Mutations in a nanobody designed against a bacterial antitoxin protein

The target was a bacterial antitoxin Xre/MbcA/ParS-like toxin-binding domain-containing protein.

Target sequence: MAQAQDIIKSLGIHSEAFNSQATFIRTVRAGIPGGVVKRVINAFNNRELIARILDISVSNLSRIYRVKHMSRTDSEELLDTIRIYRQAIEVFGCKEKAIEWIKTPLSVLSGESPEALFDTFEGRQWVAQVLRKIQYGEFS

Starting nanobody, numbered sequentially: QVQLQESGGGLVQPGGSLRLSCAASGSISRLNEVGWYRQPPGKQREWVATIYQDGNLKYADSVKGRFAISRDNAKNTVYLQMNDLKPEDTAVYYCNAMKRGDMSWGQGTQVTVSS

All structures and binding outcomes here were predicted, with no experimental measurements behind them.

In the first candidate, with Thr50 to Ser and Gly101 to Leu, the binder's predicted grip loosened greatly. Thr50 in CDR2 had rested against target Ser107, while Gly101 in CDR3 had grazed target Phe92, Trp101 and Ile134. The variant could not be placed reliably, possibly because leucine crowded this surface.

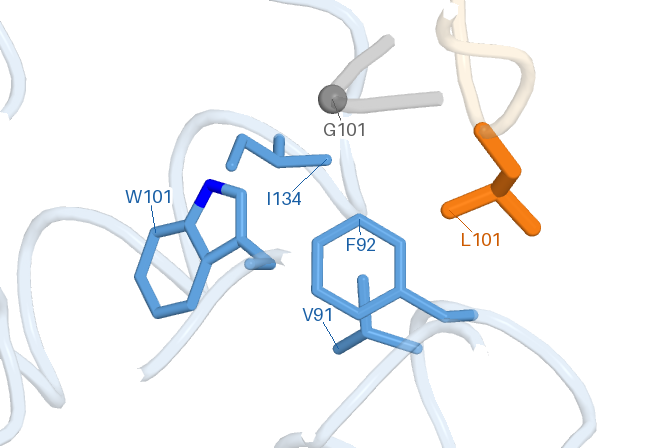
Binder Gly101 to Leu near target Val91, Phe92, Trp101 and Ile134 in the earlier pose, with the old residue gray, the new orange and the target blue. These views use one predicted model apiece and draw its polar contacts as dashes; the description keeps to bonds found in a majority of the models.

For Asn32 to Leu with Arg100 to Leu, the expected effect on affinity was strongly detrimental. Asn32 in CDR1 had lain against target Phe139, and Arg100 in CDR3 had made only glancing contacts. No dependable pose emerged to explain the loss, and the starting design remained the running best.

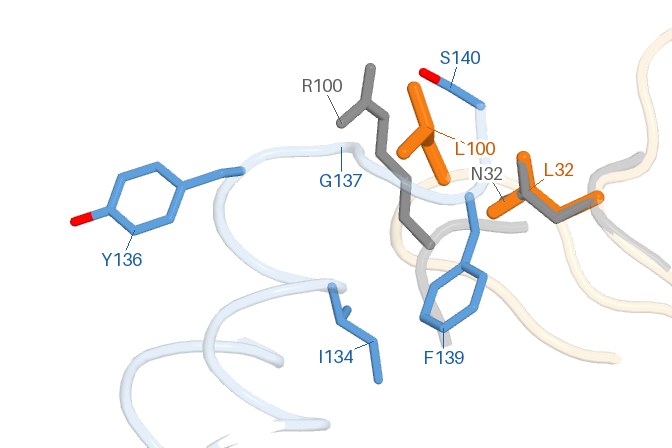
Binder Arg100 to Leu and Asn32 to Leu near target Ile134, Tyr136 and Phe139 in the earlier pose.

The effect of Asp54 to Asn and Arg100 to Pro on predicted binding was favorable. Position 54 made no lasting contact in either form, and Pro100 only brushed target Val91, Ile134 and Gln135. However, binder Asp102 gained a salt bridge to target Lys97, and binder Trp47 met target Ser110. Proline restricts the backbone and may have helped position CDR3. Both mutations were carried forward.

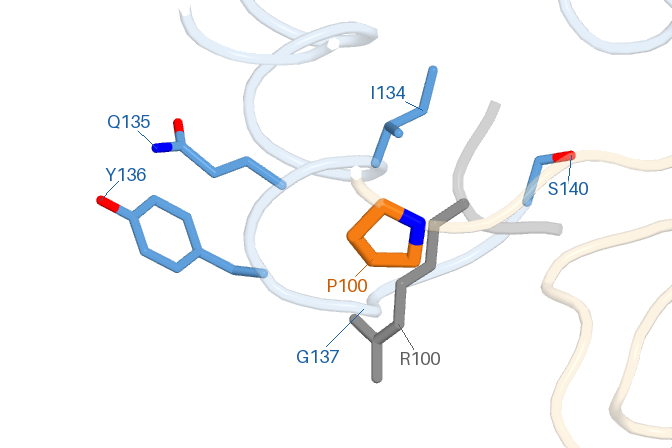
Binder Arg100 to Pro near target Ile134, Gln135 and Tyr136.

With Lys58 to Asp and Met98 to Ile, the binder was predicted to bind more readily. In CDR2, Asp58 hydrogen-bonded to target Ser107, whose backbone the lysine had bound. In CDR3, position 98 shifted from target Trp101 to the hydrophobic Phe92 and Ile134. Either change could have helped, and this candidate became the running best.

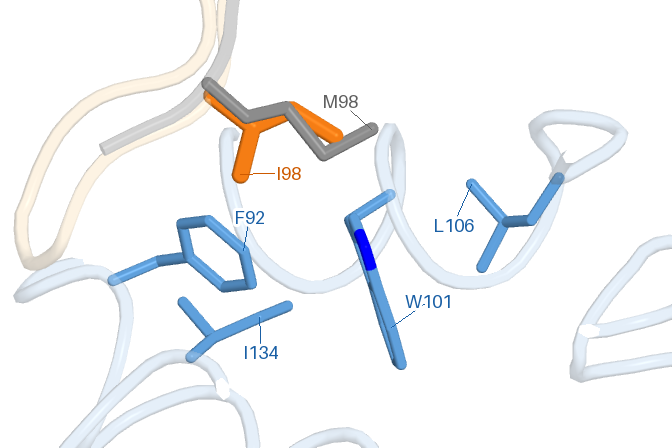
Binder Met98 to Ile among target Phe92, Trp101, Leu106 and Ile134.

When introduced into this binder, Gln53 to Ile and Ile98 to Met severely impaired modelled binding. Position 53, previously without a stable partner, met target Phe139. Met98 lay against target Trp101 and Leu106 instead of Phe92 and Ile134, a shift that may have contributed. Neither mutation was kept.

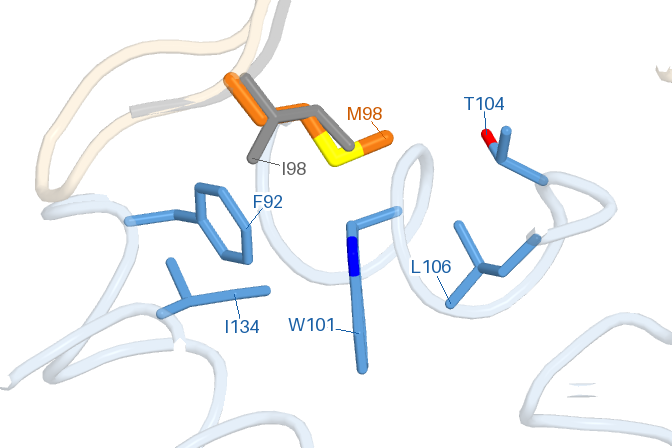
Binder Ile98 to Met among target Phe92, Trp101, Leu106 and Ile134.

With Tyr52 to Phe, Asn56 to Val, Lys99 to Arg and Asp102 to Gly, predicted binding went down sharply. Phe52, lacking the hydroxyl, leaned on target Val108 but lost the hydrogen bonds to its backbone and to target Ser107. Gly102 could not form the salt bridge to target Lys97. These polar losses seemed the likeliest cause, since binder positions 56 and 99 were marginal to the interface.

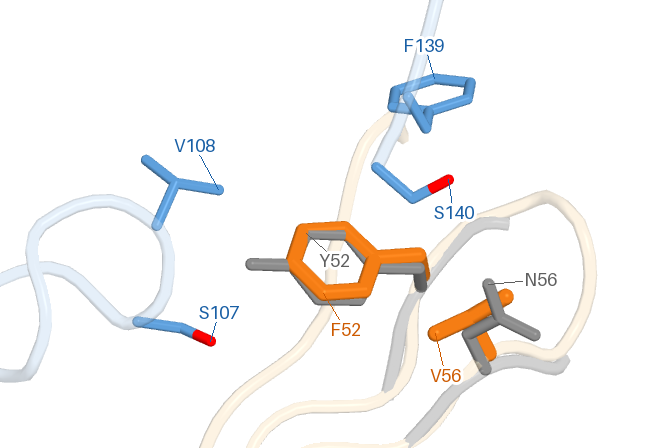
Binder Tyr52 to Phe and Asn56 to Val near target Ser107, Val108 and Ser140.

With Arg30 to Ser, Asn56 to Asp, Ile98 to Met and Met103 to Phe, the computed grip tightened. Phe103 in CDR3 retained packing against target Phe92, Trp101 and Thr104 and added Glu100, suggesting that a ring suited this partly aromatic patch. Met98 this time stayed on target Phe92 and Ile134, and binder Pro100 settled against Ile134 too. Ser30 and Asp56 made no persistent contact. No mutation could be credited alone, and all four entered the running best.

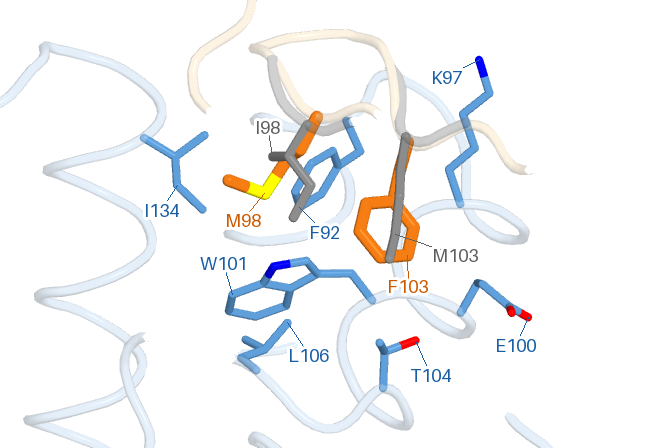
Binder Met103 to Phe and Ile98 to Met among target Phe92, Glu100, Trp101 and Ile134.

For Thr50 to Ser with Asp102 to Tyr, the predicted effect on affinity was very harmful. No reliable complex was obtained. Serine removed a methyl group beside target Ser107, and tyrosine removed the charge paired with target Lys97, so either could have been responsible.

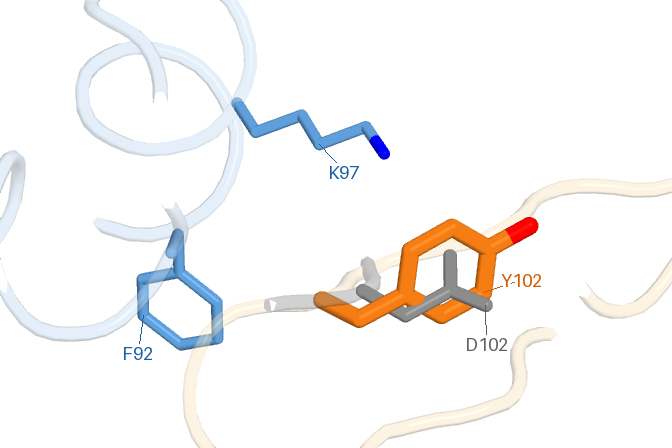
Binder Asp102 to Tyr near target Phe92 and Lys97 in the earlier pose.

The effect of Asn32 to Asp and Pro100 to Val on modelled binding was highly unfavorable. Val100 still packed against target Ile134 and also reached Gln135, but binder position 32 lost its hydrogen bond to the Ile134 backbone. Aspartate lacks the amide donor of asparagine, which may explain that loss.

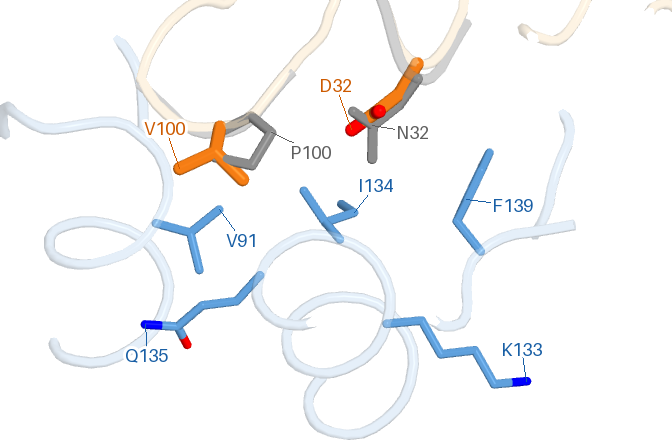
Binder Pro100 to Val and Asn32 to Asp near target Ile134, Gln135 and Phe139.

Carrying Asp58 to Leu and Phe103 to Leu, the binder was expected to bind far less readily. Leu58 touched target Ser107 without the former hydrogen bond, and the smaller Leu103 no longer reached target Thr104. Binder Met98 also left target Phe92, suggesting that the disturbance spread along CDR3.

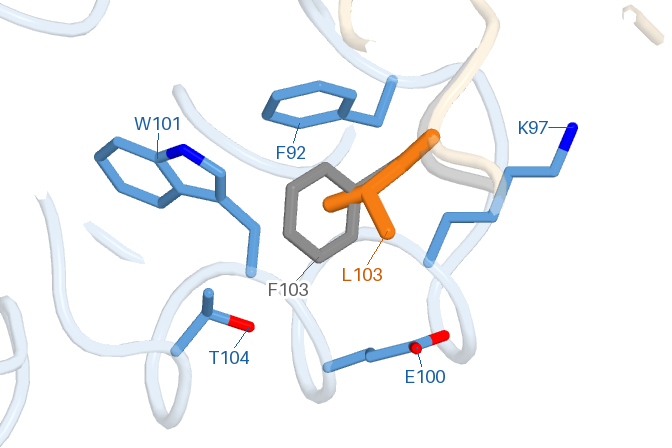
Binder Phe103 to Leu among target Phe92, Glu100, Trp101 and Thr104.

Introduced together, Asn32 to Glu, Tyr52 to Arg, Pro100 to Met and Phe103 to Asn greatly impaired predicted binding. The binder moved to another surface, with Met100 against target Lys68 and His69, Asn103 bonded to target Lys9, and Arg52 near the like-charged target Arg26. Replacing so much of the interface probably cost it the original site.

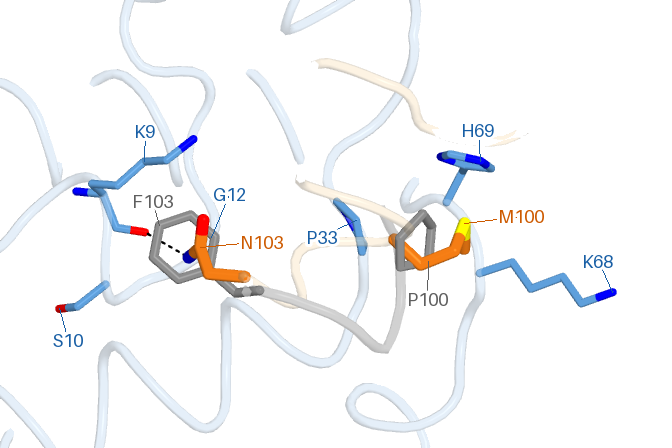
Binder Phe103 to Asn and Pro100 to Met near target Lys9, Lys68 and His69, with the binders superposed.

With Gly101 to Ser and Phe103 to Tyr, computed binding fell steeply. Gly101 had formed a main-chain hydrogen bond with the backbone of target Val91, a close approach that a side chain might obstruct. Tyrosine added a hydroxyl to a well-packed ring. Without a trustworthy pose, both explanations remained tentative.

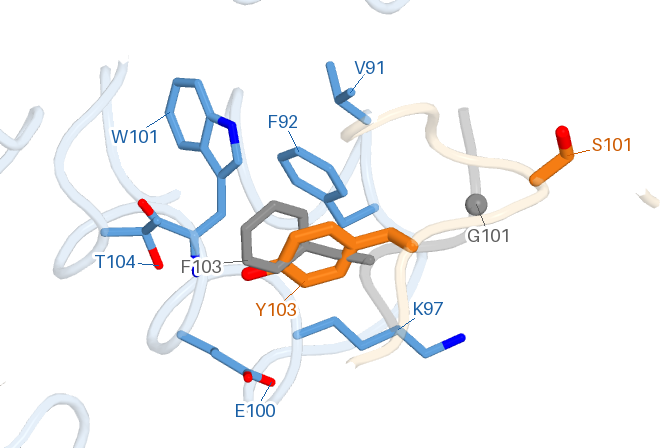
Binder Phe103 to Tyr and Gly101 to Ser near target Val91, Phe92 and Trp101.

In the candidate with Asn32 to Met and Lys99 to Tyr, the predicted grip slackened markedly. Met32 traded the hydrogen bond to the target Ile134 backbone for packing against target Ile134, Gly137 and Phe139, while Tyr99 stayed peripheral. Binder Met98 and Pro100 lost their packing on target Phe92 and Ile134, respectively. A new backbone bond from binder Gly101 to target Ile134 apparently did not compensate.

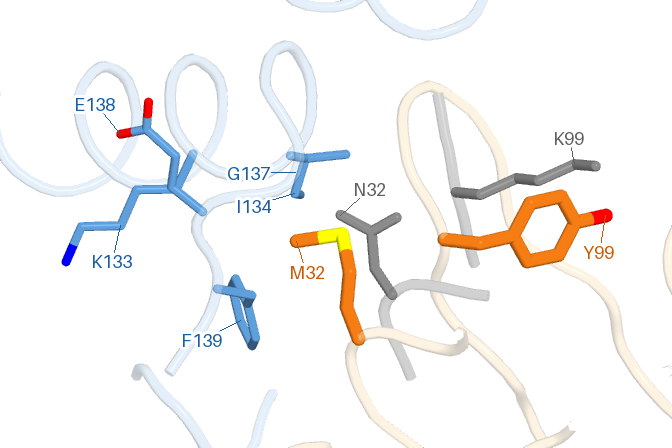
Binder Asn32 to Met and Lys99 to Tyr near target Ile134, Gly137 and Phe139.

For Gly101 to Asn with Phe103 to Pro, the expected effect on affinity was severely detrimental. The binding geometry was uncertain. Proline removed the ring that had covered target Phe92 and Trp101, and both mutations could have distorted CDR3 near target Val91.

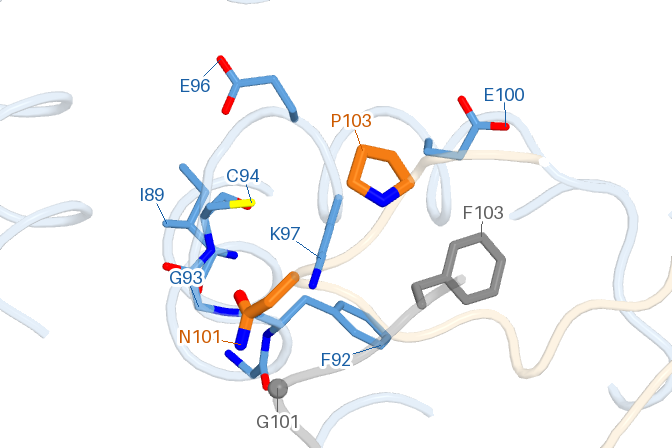
Binder Phe103 to Pro and Gly101 to Asn near target Val91, Phe92 and Lys97 in the earlier pose.

The effect of Gly101 to Asn and Phe103 to Trp on predicted binding was strongly adverse. Even with an aromatic residue at binder position 103, no convincing pose was found. Every candidate lacking Gly101 had behaved this way, which implicated loss of the glycine, although tryptophan might also have been too bulky.

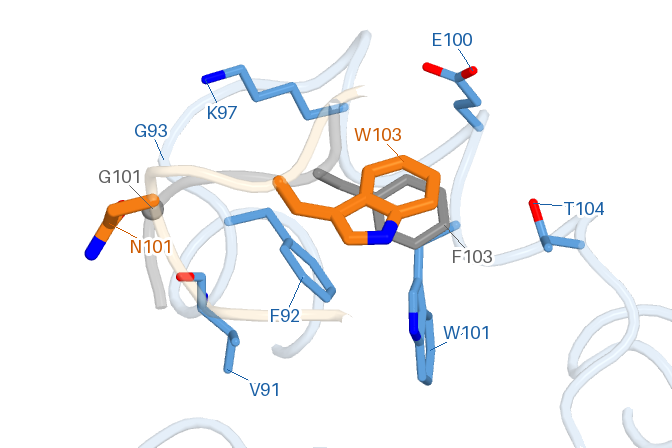
Binder Phe103 to Trp and Gly101 to Asn near target Val91, Phe92 and Trp101.

With Asn32 to Tyr, Gly101 to Ala, Asp102 to Asn and Phe103 to Met, the binder was predicted to engage much less readily. The replaced residues had bonded to target Ile134, Val91 and Lys97 and covered the target Phe92 patch. The variant could not be positioned with confidence, leaving individual contributions unresolved.

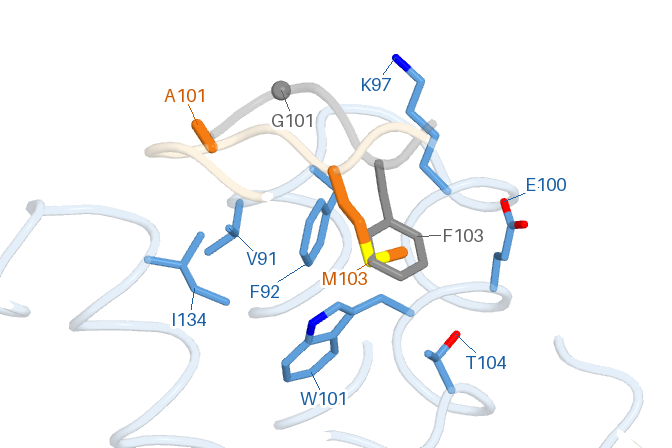
Binder Phe103 to Met and Gly101 to Ala near target Val91, Phe92 and Trp101.

Introduced into the running best, Asn32 to Tyr, Tyr52 to Glu, Asp58 to Tyr and Phe103 to Met greatly weakened modelled binding. Binder positions 52 and 58 lost their hydrogen bonds to target Ser107, and Tyr32 lay against target Lys133 and Ile134 without the backbone bond. Met103 gained a hydrogen bond to target Lys97 but left Thr104. The new contacts seemingly could not replace the old polar ones.

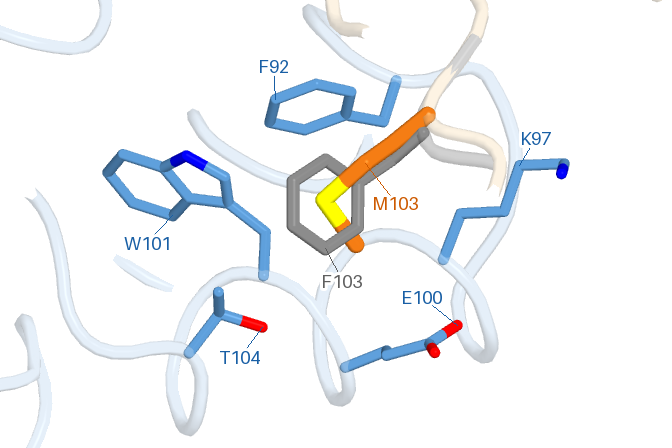
Binder Phe103 to Met among target Phe92, Lys97, Trp101 and Thr104.

With Met98 to Phe and Phe103 to Met, predicted binding dropped sharply. The binder adopted another pose, with Phe98 against target Arg132 and Met103 against target Tyr136. A rigid ring at position 98 may have fitted poorly by target Phe92 and Ile134, though its effect was not isolated.

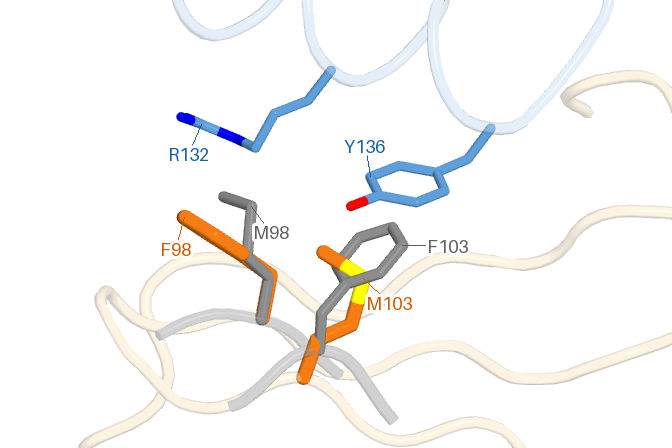
Binder Phe103 to Met and Met98 to Phe near target Arg132 and Tyr136, with the binders superposed.

The seventh candidate was the overall best, with a confidently modelled interface and far better predicted binding than the start. Its net mutations were Arg30 to Ser, Asp54 to Asn, Asn56 to Asp, Lys58 to Asp, Arg100 to Pro and Met103 to Phe.

Final sequence: QVQLQESGGGLVQPGGSLRLSCAASGSISSLNEVGWYRQPPGKQREWVATIYQNGDLDYADSVKGRFAISRDNAKNTVYLQMNDLKPEDTAVYYCNAMKPGDFSWGQGTQVTVSS

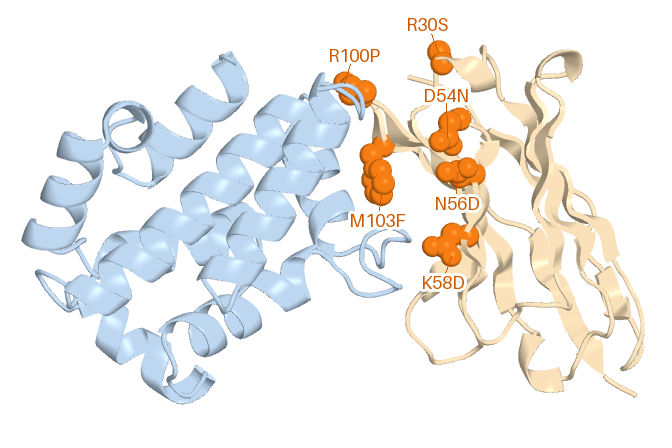
The final complex, with the target pale blue, the binder pale orange and side chains differing from the start as orange spheres.

Although mutations were never tested singly, the predictions favored hydrophobic packing from CDR3 supported by specific polar bonds. They favored Met98 against target Phe92 and Ile134, Pro100 against target Ile134, and Phe103 across target Phe92, Glu100, Trp101 and Thr104. Within that loop, they preferred glycine at 101 beside the target Val91 backbone and an acidic Asp102 opposite target Lys97. Elsewhere they favored the Asn32 amide at the target Ile134 backbone, and Tyr52 and Asp58 hydrogen-bonding to target Ser107, with binder Thr50 packed alongside. Framework Tyr37, Trp47 and Trp105, never varied, covered the target around Thr104 and Pro105. The predictions disfavored candidates that added a side chain at binder position 101, removed the charge at 102, replaced Phe103, or traded the hydrogen bonds at 32, 52 and 58 for hydrophobic contact.